The target was Rpo11, a subunit of the DNA-directed RNA polymerase of Thermococcus kodakarensis. Its binding site comprised a largely hydrophobic surface on two helices, bordered by charged residues, together with neighbouring strands and loops.

Target sequence: MRIEVIRREENLLEFYLEGEDHTFANLLTETLHENEHVTFAGYTIEHPITMARKPRFKVVTDGKITPEKALEEAAQKIFDRAREVLEAWKAAIE

Starting binder sequence: NDNEPLDENGKSPRARRILRQLKKGWRIFKIAIDEARRRLGLKSEDEAIRFGLRLAEEHKARQ

Predicted structure:
Amino acid sequence: MRIEVIRREENLLEFYLEGEDHTFANLLTETLHENEHVTFAGYTIEHPITMARKPRFKVVTDGKITPEKALEEAAQKIFDRAREVLEAWKAAIE
Amino acid sequence: NDNEPLDENGKSPRARRILRQLKKGWRIFKIAIDEARRRLGLKSEDEAIRFGLRLAEEHKARQ
């Protein structure tokens, strides 16, 4: 998993997240949307045959936080939620 | 600190911290996804993720 910044402005960040496909990209996009200061989050796979593992993200914020901060918060939320999912699964099979 | 930039090649301290958290979270998610697919026979990872998230919300609601 690697990040490649394409475009950076005060409230806009565009980047590739190389090494993952639509499955992770959907999760990250949905998690970013949960932030009240994120006004847009989306991804595209520009060349699905040749770039299937290089989704391009765009994140826009409302000026109260930076897109980088929103991405950090999303990363933390994904980690916390992953632990919750695993714990819920363990509880269900005991 | 919001003033710390992401570098273009993802090698700054901030970019490395973000990538580390994403990798850790996704690795754990994949463990739970694989378990759900094995035990329930789910055909897609997207289905397994949605199932896991719903299960986690139900579990939290009981606490």
């Amino acid at each position: 998993m690697r990040i490649e910044v394409i475009r950076r402005e005060e409230n806009l960040l565009e980047f590739y997240l190389e090494g993952e496909d639509h499955t992770f990209a959907n999760l990250l996009t949905e998690t970013l949307h949960e932030n009240e200061h994120v006004t847009f989050a989306g991804y595209t796979i520009e060349h699905p045959i040749t770039m299937a593992r290089k989704p391009r993200f765009k994140v826009v914020t409302d000026g109260k936080i930076t897109p980088e901060k929103a991405l950090e918060e999303a990363a933390q939320k994904i980690f916390d939620r992953a632990r919750e999912v695993l714990e819920a699964w363990k509880a269900a099979i005991e | 600190n919001d003033n710390e930039p992401l570098d273009e090649n993802g090698k700054s301290p901030r970019a490395r911290r973000i990538l580390r958290q994403l990798k850790k979270g996704w690795r754990i998610f994949k463990i739970a996804i694989d378990e759900a697919r094995r035990r329930l026979g789910l055909k897609s990872e997207d289905e397994a993720i949605r199932f896991g998230l719903r299960l986690a919300e139900e579990h939290k609601a009981r606490q």

The 63-residue minibinder had an N-terminal loop that ran beside target Ile3 and Val5, followed by two helices that covered the target from Met1 and Phe24 across to Trp89. All structures and binding outcomes described here were computed, and none was measured. Each step introduced one or more substitutions into the running best, initially the starting binder, and was compared with it.

## Step 1: W26V

W26V left predicted binding about the same. In the first binder helix, Trp26 had hydrogen-bonded to target Glu20 and rested against Thr23, Phe24 and Leu27. Valine lost the hydrogen bond but touched Glu20 and Phe24, so a smaller hydrophobic contact appeared sufficient. The substitution was not retained.

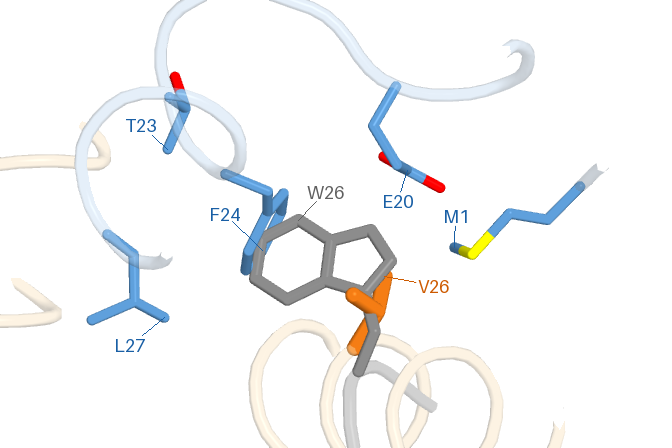
W26V beside target Met1, Glu20, Thr23, Phe24 and Leu27, with the old side chain gray, the new one orange and target residues blue. Here and below, any dashes link polar atoms that lie close in one sampled model; some don't hold up in repeat predictions, and the text doesn't count them.

## Step 2: W26Y + K60H

W26Y + K60H produced a large predicted loss and was discarded. Tyr26 touched target Glu20 and Phe24 without tryptophan's hydrogen bond. In the second binder helix, Lys60 had formed a salt bridge with target Glu84, whereas the shorter, mostly uncharged histidine made no stable contact. Either substitution could have contributed, although the missing hydrogen bond was a poor explanation because valine had also lacked it.

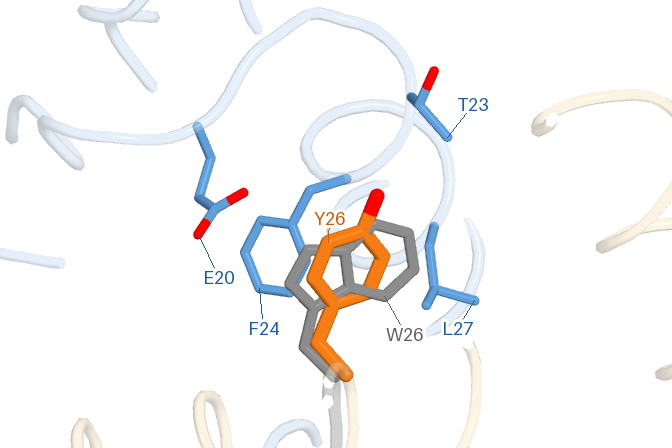
W26Y with target Glu20, Thr23, Phe24 and Leu27.

## Step 3: W26Y + D46L

W26Y + D46L was predicted to weaken binding greatly and was dropped. Tyr26 contacted target Phe24 and Leu27 but lost the bond to Glu20. Leu46, in the second binder helix, settled against the polar target residues Thr23 and Asn26, which aspartate had only grazed. Two large losses sharing W26Y cast suspicion on tyrosine, whose hydroxyl may have suited this hydrophobic patch poorly, but it was never tested alone.

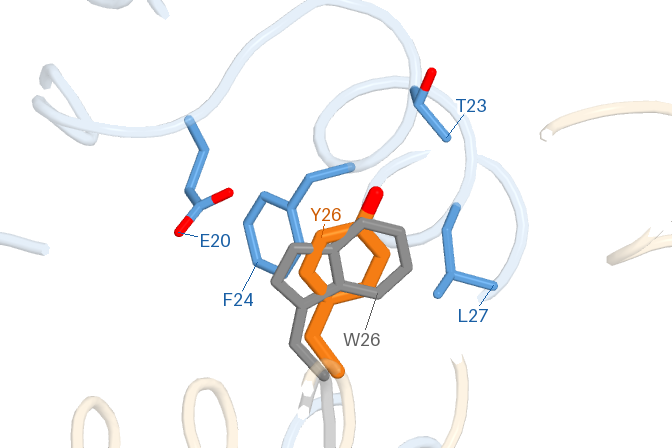
W26Y near target Glu20, Thr23, Phe24 and Leu27.

## Step 4: E45Y + H59F

The predicted effect of E45Y + H59F, both in the second binder helix, was negative. Tyr45 stayed against target Thr23 but lost glutamate's hydrogen bond to it, while Phe59 kept histidine's contact with target Ala88 and also reached Ala91. The wider nonpolar contact brought no net benefit, and the loss could not be assigned to either substitution. Neither was kept.

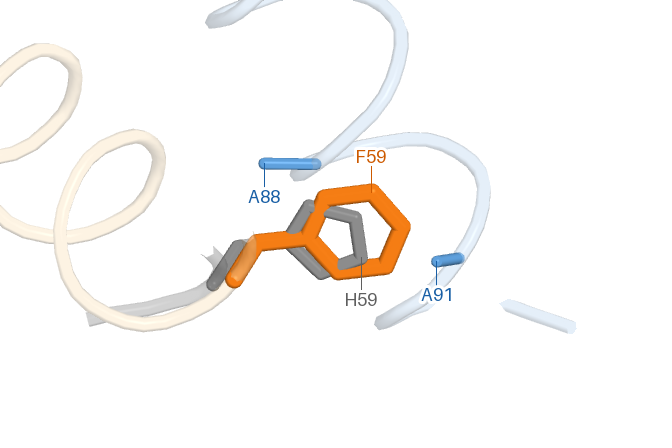
H59F with target Ala88 and Ala91.

## Step 5: L6R + E8W + I18Y + K23F

With L6R + E8W + I18Y + K23F, the design was far less likely to bind, by the model, and was set aside. In the binder loop, Leu6 had contacted target Val5 and Glu68, and Glu8 had paired with the Val5 backbone. In the first helix, Ile18 had met target Leu71 and Glu72, and Lys23 had met Met1. The variant could not be placed reliably, so its contacts were unknown. Added charge or bulk may have disrupted the fit.

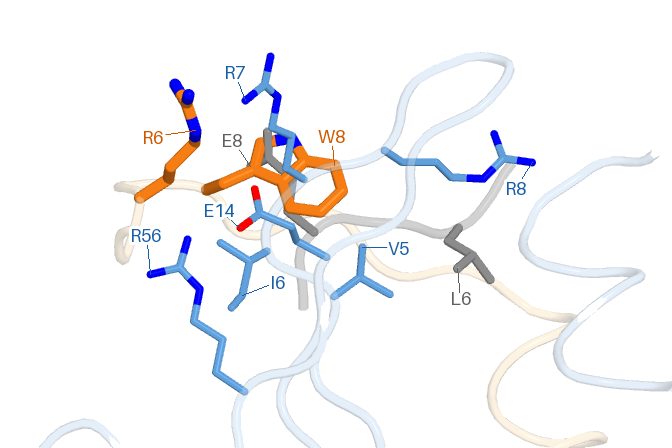
L6R + E8W, with the old binder laid onto the new pose, near target Val5, Ile6, Arg7, Arg8, Glu14 and Arg56.

## Step 6: K23R + E35D

K23R + E35D gave a predicted gain and became the running best. Both positions lay in the first binder helix, and each kept its packing partner while adding a hydrogen bond: Arg23 to the backbone of target Met1, and Asp35 to target Trp89. The shorter aspartate plausibly held its carboxylate in a better position for the indole NH. This step alone did not separate the two effects.

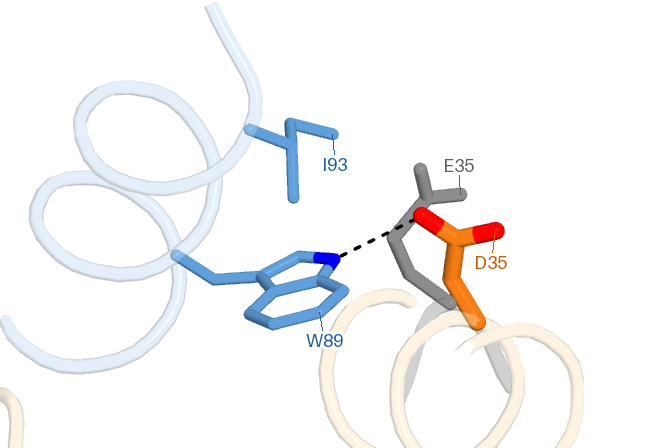
E35D with target Trp89 and Ile93.

## Step 7: R23M

R23M had a neutral predicted effect and was not adopted. Methionine lay against target Met1, as arginine had, but its side chain could not donate a hydrogen bond to the backbone. That bond therefore seemed to contribute little.

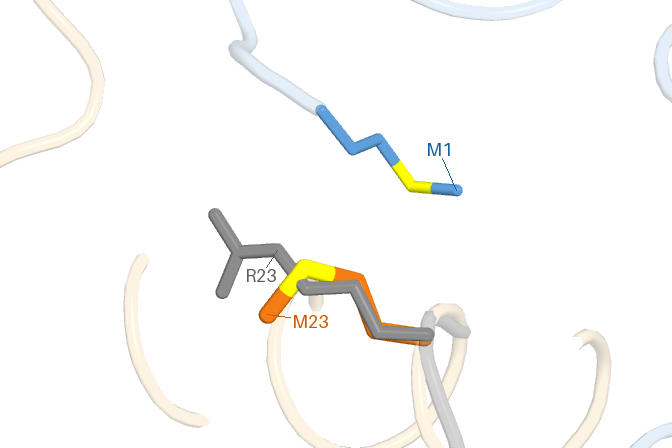
R23M beside target Met1.

## Step 8: R23K

The reversion R23K made no appreciable difference to predicted binding. Lysine also preserved the contact with target Met1 without the hydrogen bond. Because this variant differed from the starting binder only by E35D, it pointed to Asp35 as the main source of the gain in step 6. The running best kept Arg23.

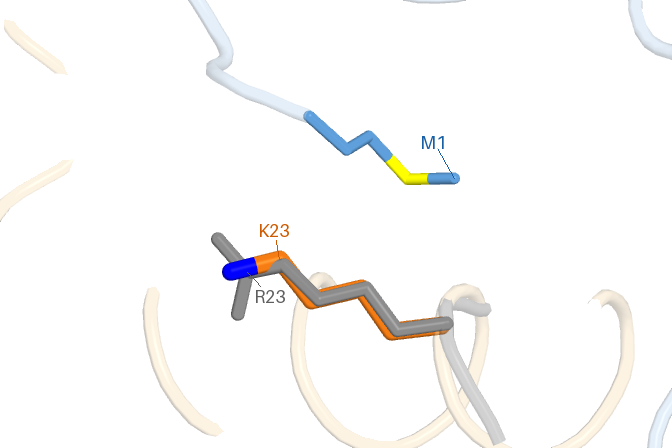
R23K beside target Met1.

## Step 9: E45M

E45M was predicted neither to strengthen nor to weaken binding. In the running best, Glu45 touched target Thr23 but sat near the similarly charged Asp21. Methionine removed the charge and most of the contact, changes that may have offset each other or simply mattered little. Glu45 was retained.

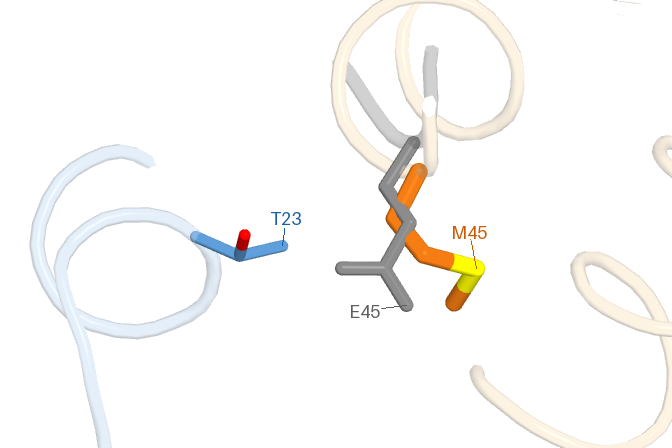
E45M with target Thr23.

## Step 10: D2S + R23K + W26V + F29Y

D2S + R23K + W26V + F29Y resulted in a predicted loss and was rejected. In the binder loop, Ser2 kept a backbone hydrogen bond to target Thr66 but held it less extensively than aspartate had. Lys23 and Val26 gave up their predecessors' bonds to target Met1 and Glu20. In the first helix, Tyr29 preserved phenylalanine's contacts with target Leu27, Ile78, Ala82 and Val85 but lost Arg81.

Since R23K and W26V had each been neutral alone, a hydroxyl in the nonpolar surroundings of position 29, the change at position 2 or a combined effect was the likelier cause.

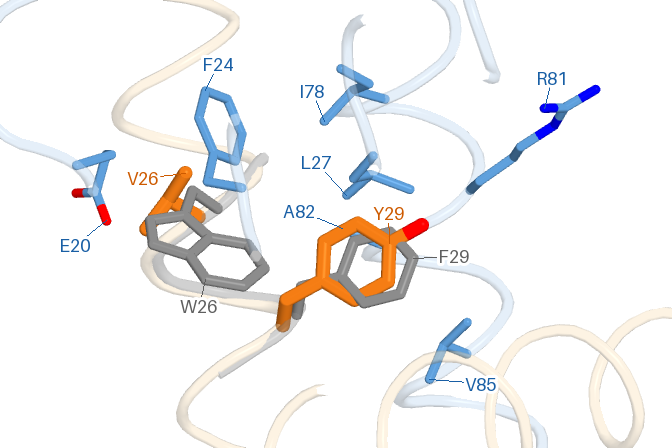
F29Y + W26V among target Glu20, Phe24, Leu27, Ile78, Arg81, Ala82 and Val85.

## Step 11: E8P + K24E + F29M + I49L

E8P + K24E + F29M + I49L was predicted to strengthen binding slightly, and all four were carried forward. Pro8 maintained the backbone pairing with target Val5, and Glu24 lay against target Phe79 as lysine had. Met29 kept only target Ala82 and Val85, while Leu49 in the second helix packed against target Leu27, which isoleucine had scarcely reached. Leucine may have compensated for the lost ring, and proline may have stiffened the loop, but no contribution was isolated.

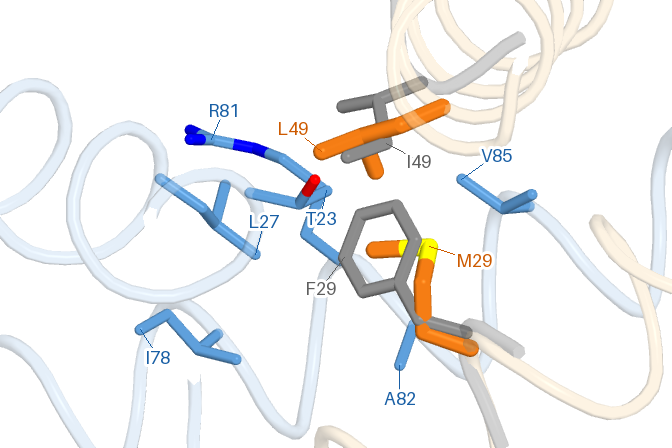
F29M + I49L among target Thr23, Leu27, Ile78, Arg81, Ala82 and Val85.

## Step 12: Q21L

Predicted binding was essentially unchanged by Q21L, which was not kept. In the first binder helix, leucine covered target Ala75, Gln76 and Phe79 as glutamine had, without the hydrogen bond to Gln76. A similarly sized side chain appeared adequate whether or not it was polar.

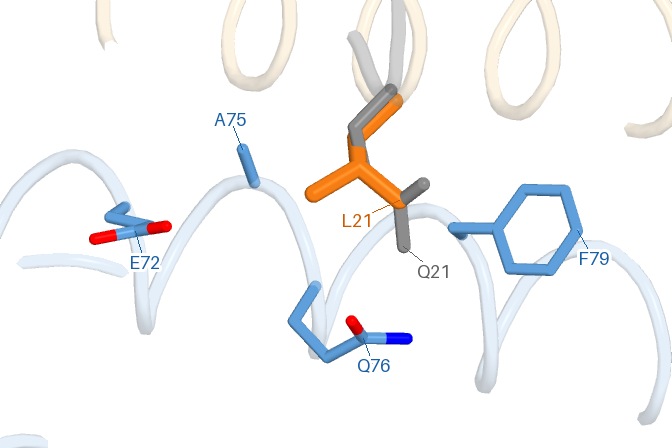
Q21L with target Glu72, Ala75, Gln76 and Phe79.

## Step 13: E4N + P5D

E4N + P5D yielded neither a predicted gain nor a loss, and the running best stood. In the binder loop, Glu4 had only brushed target Glu68, and asparagine remained similarly peripheral. Asp5 lost proline's contact with target Arg8 and formed no lasting salt bridge in its place. Binder Leu6 gained contacts with target Val5 and Leu13, while binder Asp2 lost its salt bridge to Lys69.

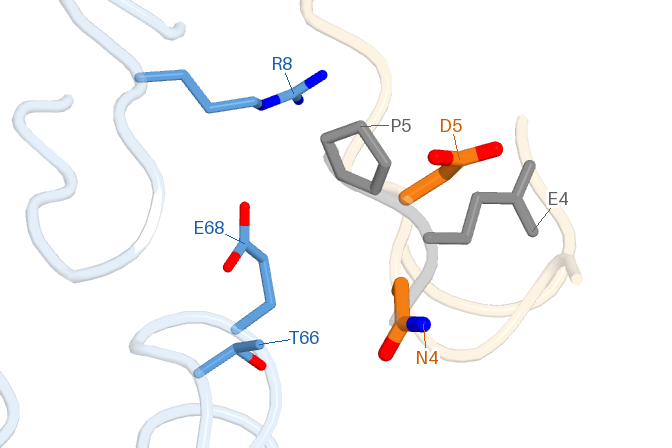
E4N + P5D near target Arg8, Thr66 and Glu68.

## Step 14: G10L + R23Y

The G10L + R23Y variant was about as likely to bind as the running best, by the model, and did not replace it. Leu10 reached target Arg2 and Ile3, where glycine had made little contact, but the nearby backbone bond between binder Pro8 and target Val5 disappeared. Tyr23 touched target Met1 without arginine's hydrogen bond. The added packing may have been balanced by these losses.

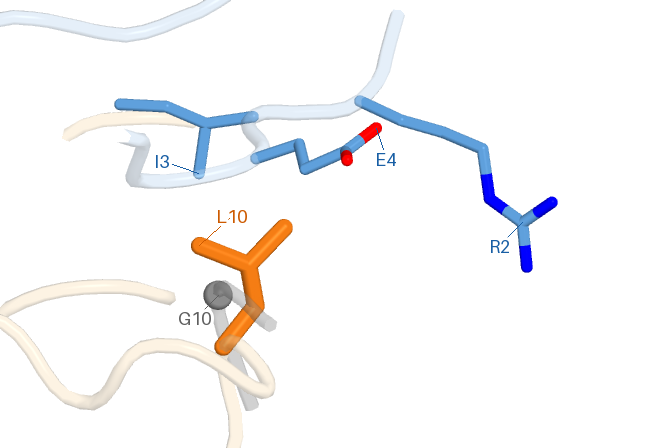
G10L beside target Arg2, Ile3 and Glu4.

## Step 15: D7S + Q21L

The predicted effect of D7S + Q21L was negligible, and neither was retained. In the binder loop, Asp7 had only skimmed target Val5, and serine made equally faint contact with Val5 and Arg8. Leu21 again preserved the packing while losing the bond to target Gln76, consistent with step 12.

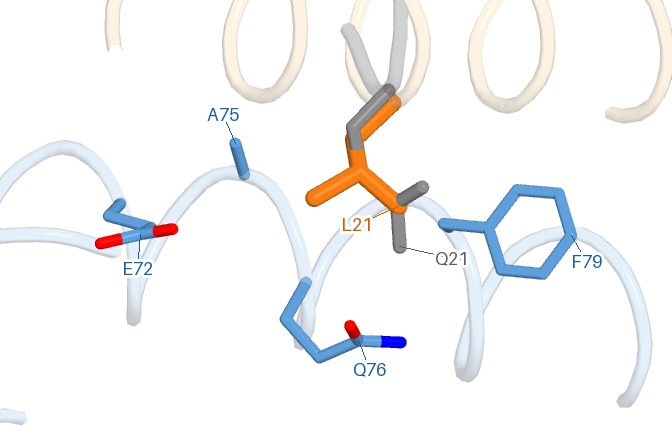
Q21L near target Glu72, Ala75, Gln76 and Phe79.

## Step 16: D7G

D7G brought a slight predicted gain and entered the running best. Glycine, like aspartate, hardly contacted target Val5, but the adjacent binder Leu6 now packed against target Val5 and Leu13. Glycine's backbone freedom may have helped the loop settle. However, the same Leu6 contacts had appeared without benefit in step 13, so they did not fully explain the result.

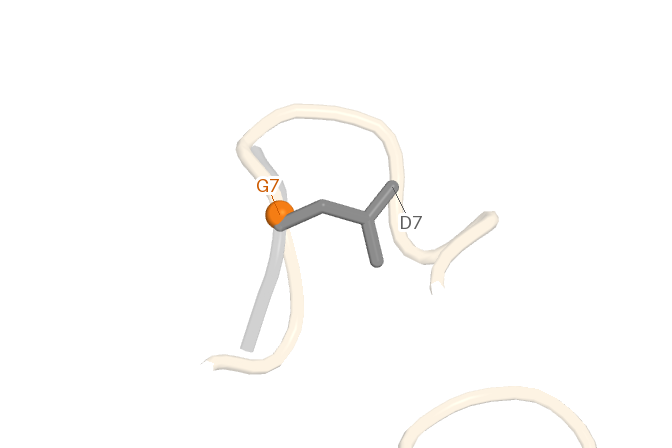
D7G, with no target residue close enough to be drawn.

## Step 17: L49T + G52L

L49T + G52L left predicted binding at about the same level and was not adopted. In the second binder helix, the smaller, polar Thr49 lost leucine's contact with target Leu27. Leu52 lay against target Val85 and Trp89, where glycine had offered almost nothing. One hydrophobic contact may have been traded for another.

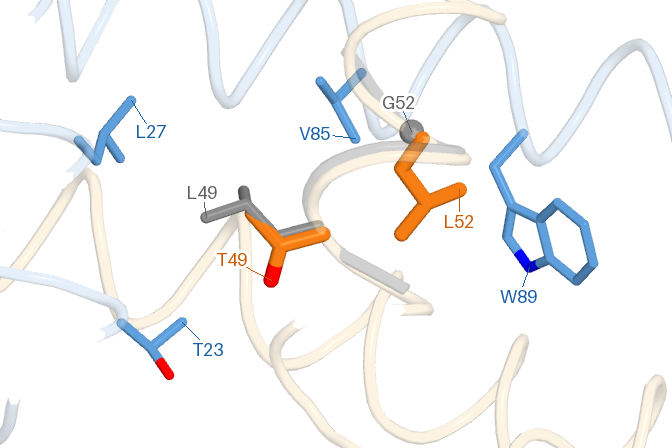
G52L + L49T with target Thr23, Leu27, Val85 and Trp89.

## The resulting design and the target's preferences

The overall best design came from step 16 and carried D7G + E8P + K23R + K24E + F29M + E35D + I49L. By the model, it was far more likely to bind than the starting binder, and its interface was predicted with confidence.

Final binder sequence: NDNEPLGPNGKSPRARRILRQLREGWRIMKIAIDDARRRLGLKSEDEALRFGLRLAEEHKARQ

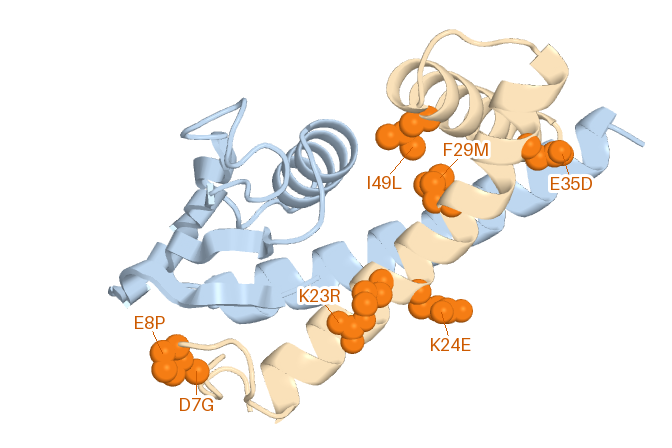
The whole final complex, with the target pale blue, the binder pale orange and side chains that differ from the start as orange spheres.

The predictions favored a broad hydrophobic face against the target helices. Binder Ile18, Leu22, Ile28, Met29 and Ala32 followed the target helix from Leu71 to Trp89, while binder Trp26 and Leu49 covered target Leu27. Binder Ala36, Arg39, Leu40, Phe51 and Leu55 surrounded Trp89, although these positions were never varied. The best-supported preference was for aspartate at position 35, a short hydrogen-bond acceptor beside that tryptophan. At the margins, binder Arg14, Arg50 and Lys60 supplied positive charges for target Glu72, Glu30 and Glu84, respectively.

Along the target strand, the favored loop paired its backbone with Ile3 and Val5, carried a hydrophobic Leu6 and benefited slightly from glycine at position 7. Binder positions 21, 23 and 45 tolerated nonpolar replacements, and position 26 accepted valine as a single substitution. The predictions most strongly disfavored designs with tyrosine at 26 or with bulky or charged replacements made together at 6, 8, 18 and 23. Histidine at 60, leucine at 46, serine at 2, tyrosine at 29 and the aromatic pair at 45 and 59 also warranted caution, though each appeared only in a combination with a predicted loss.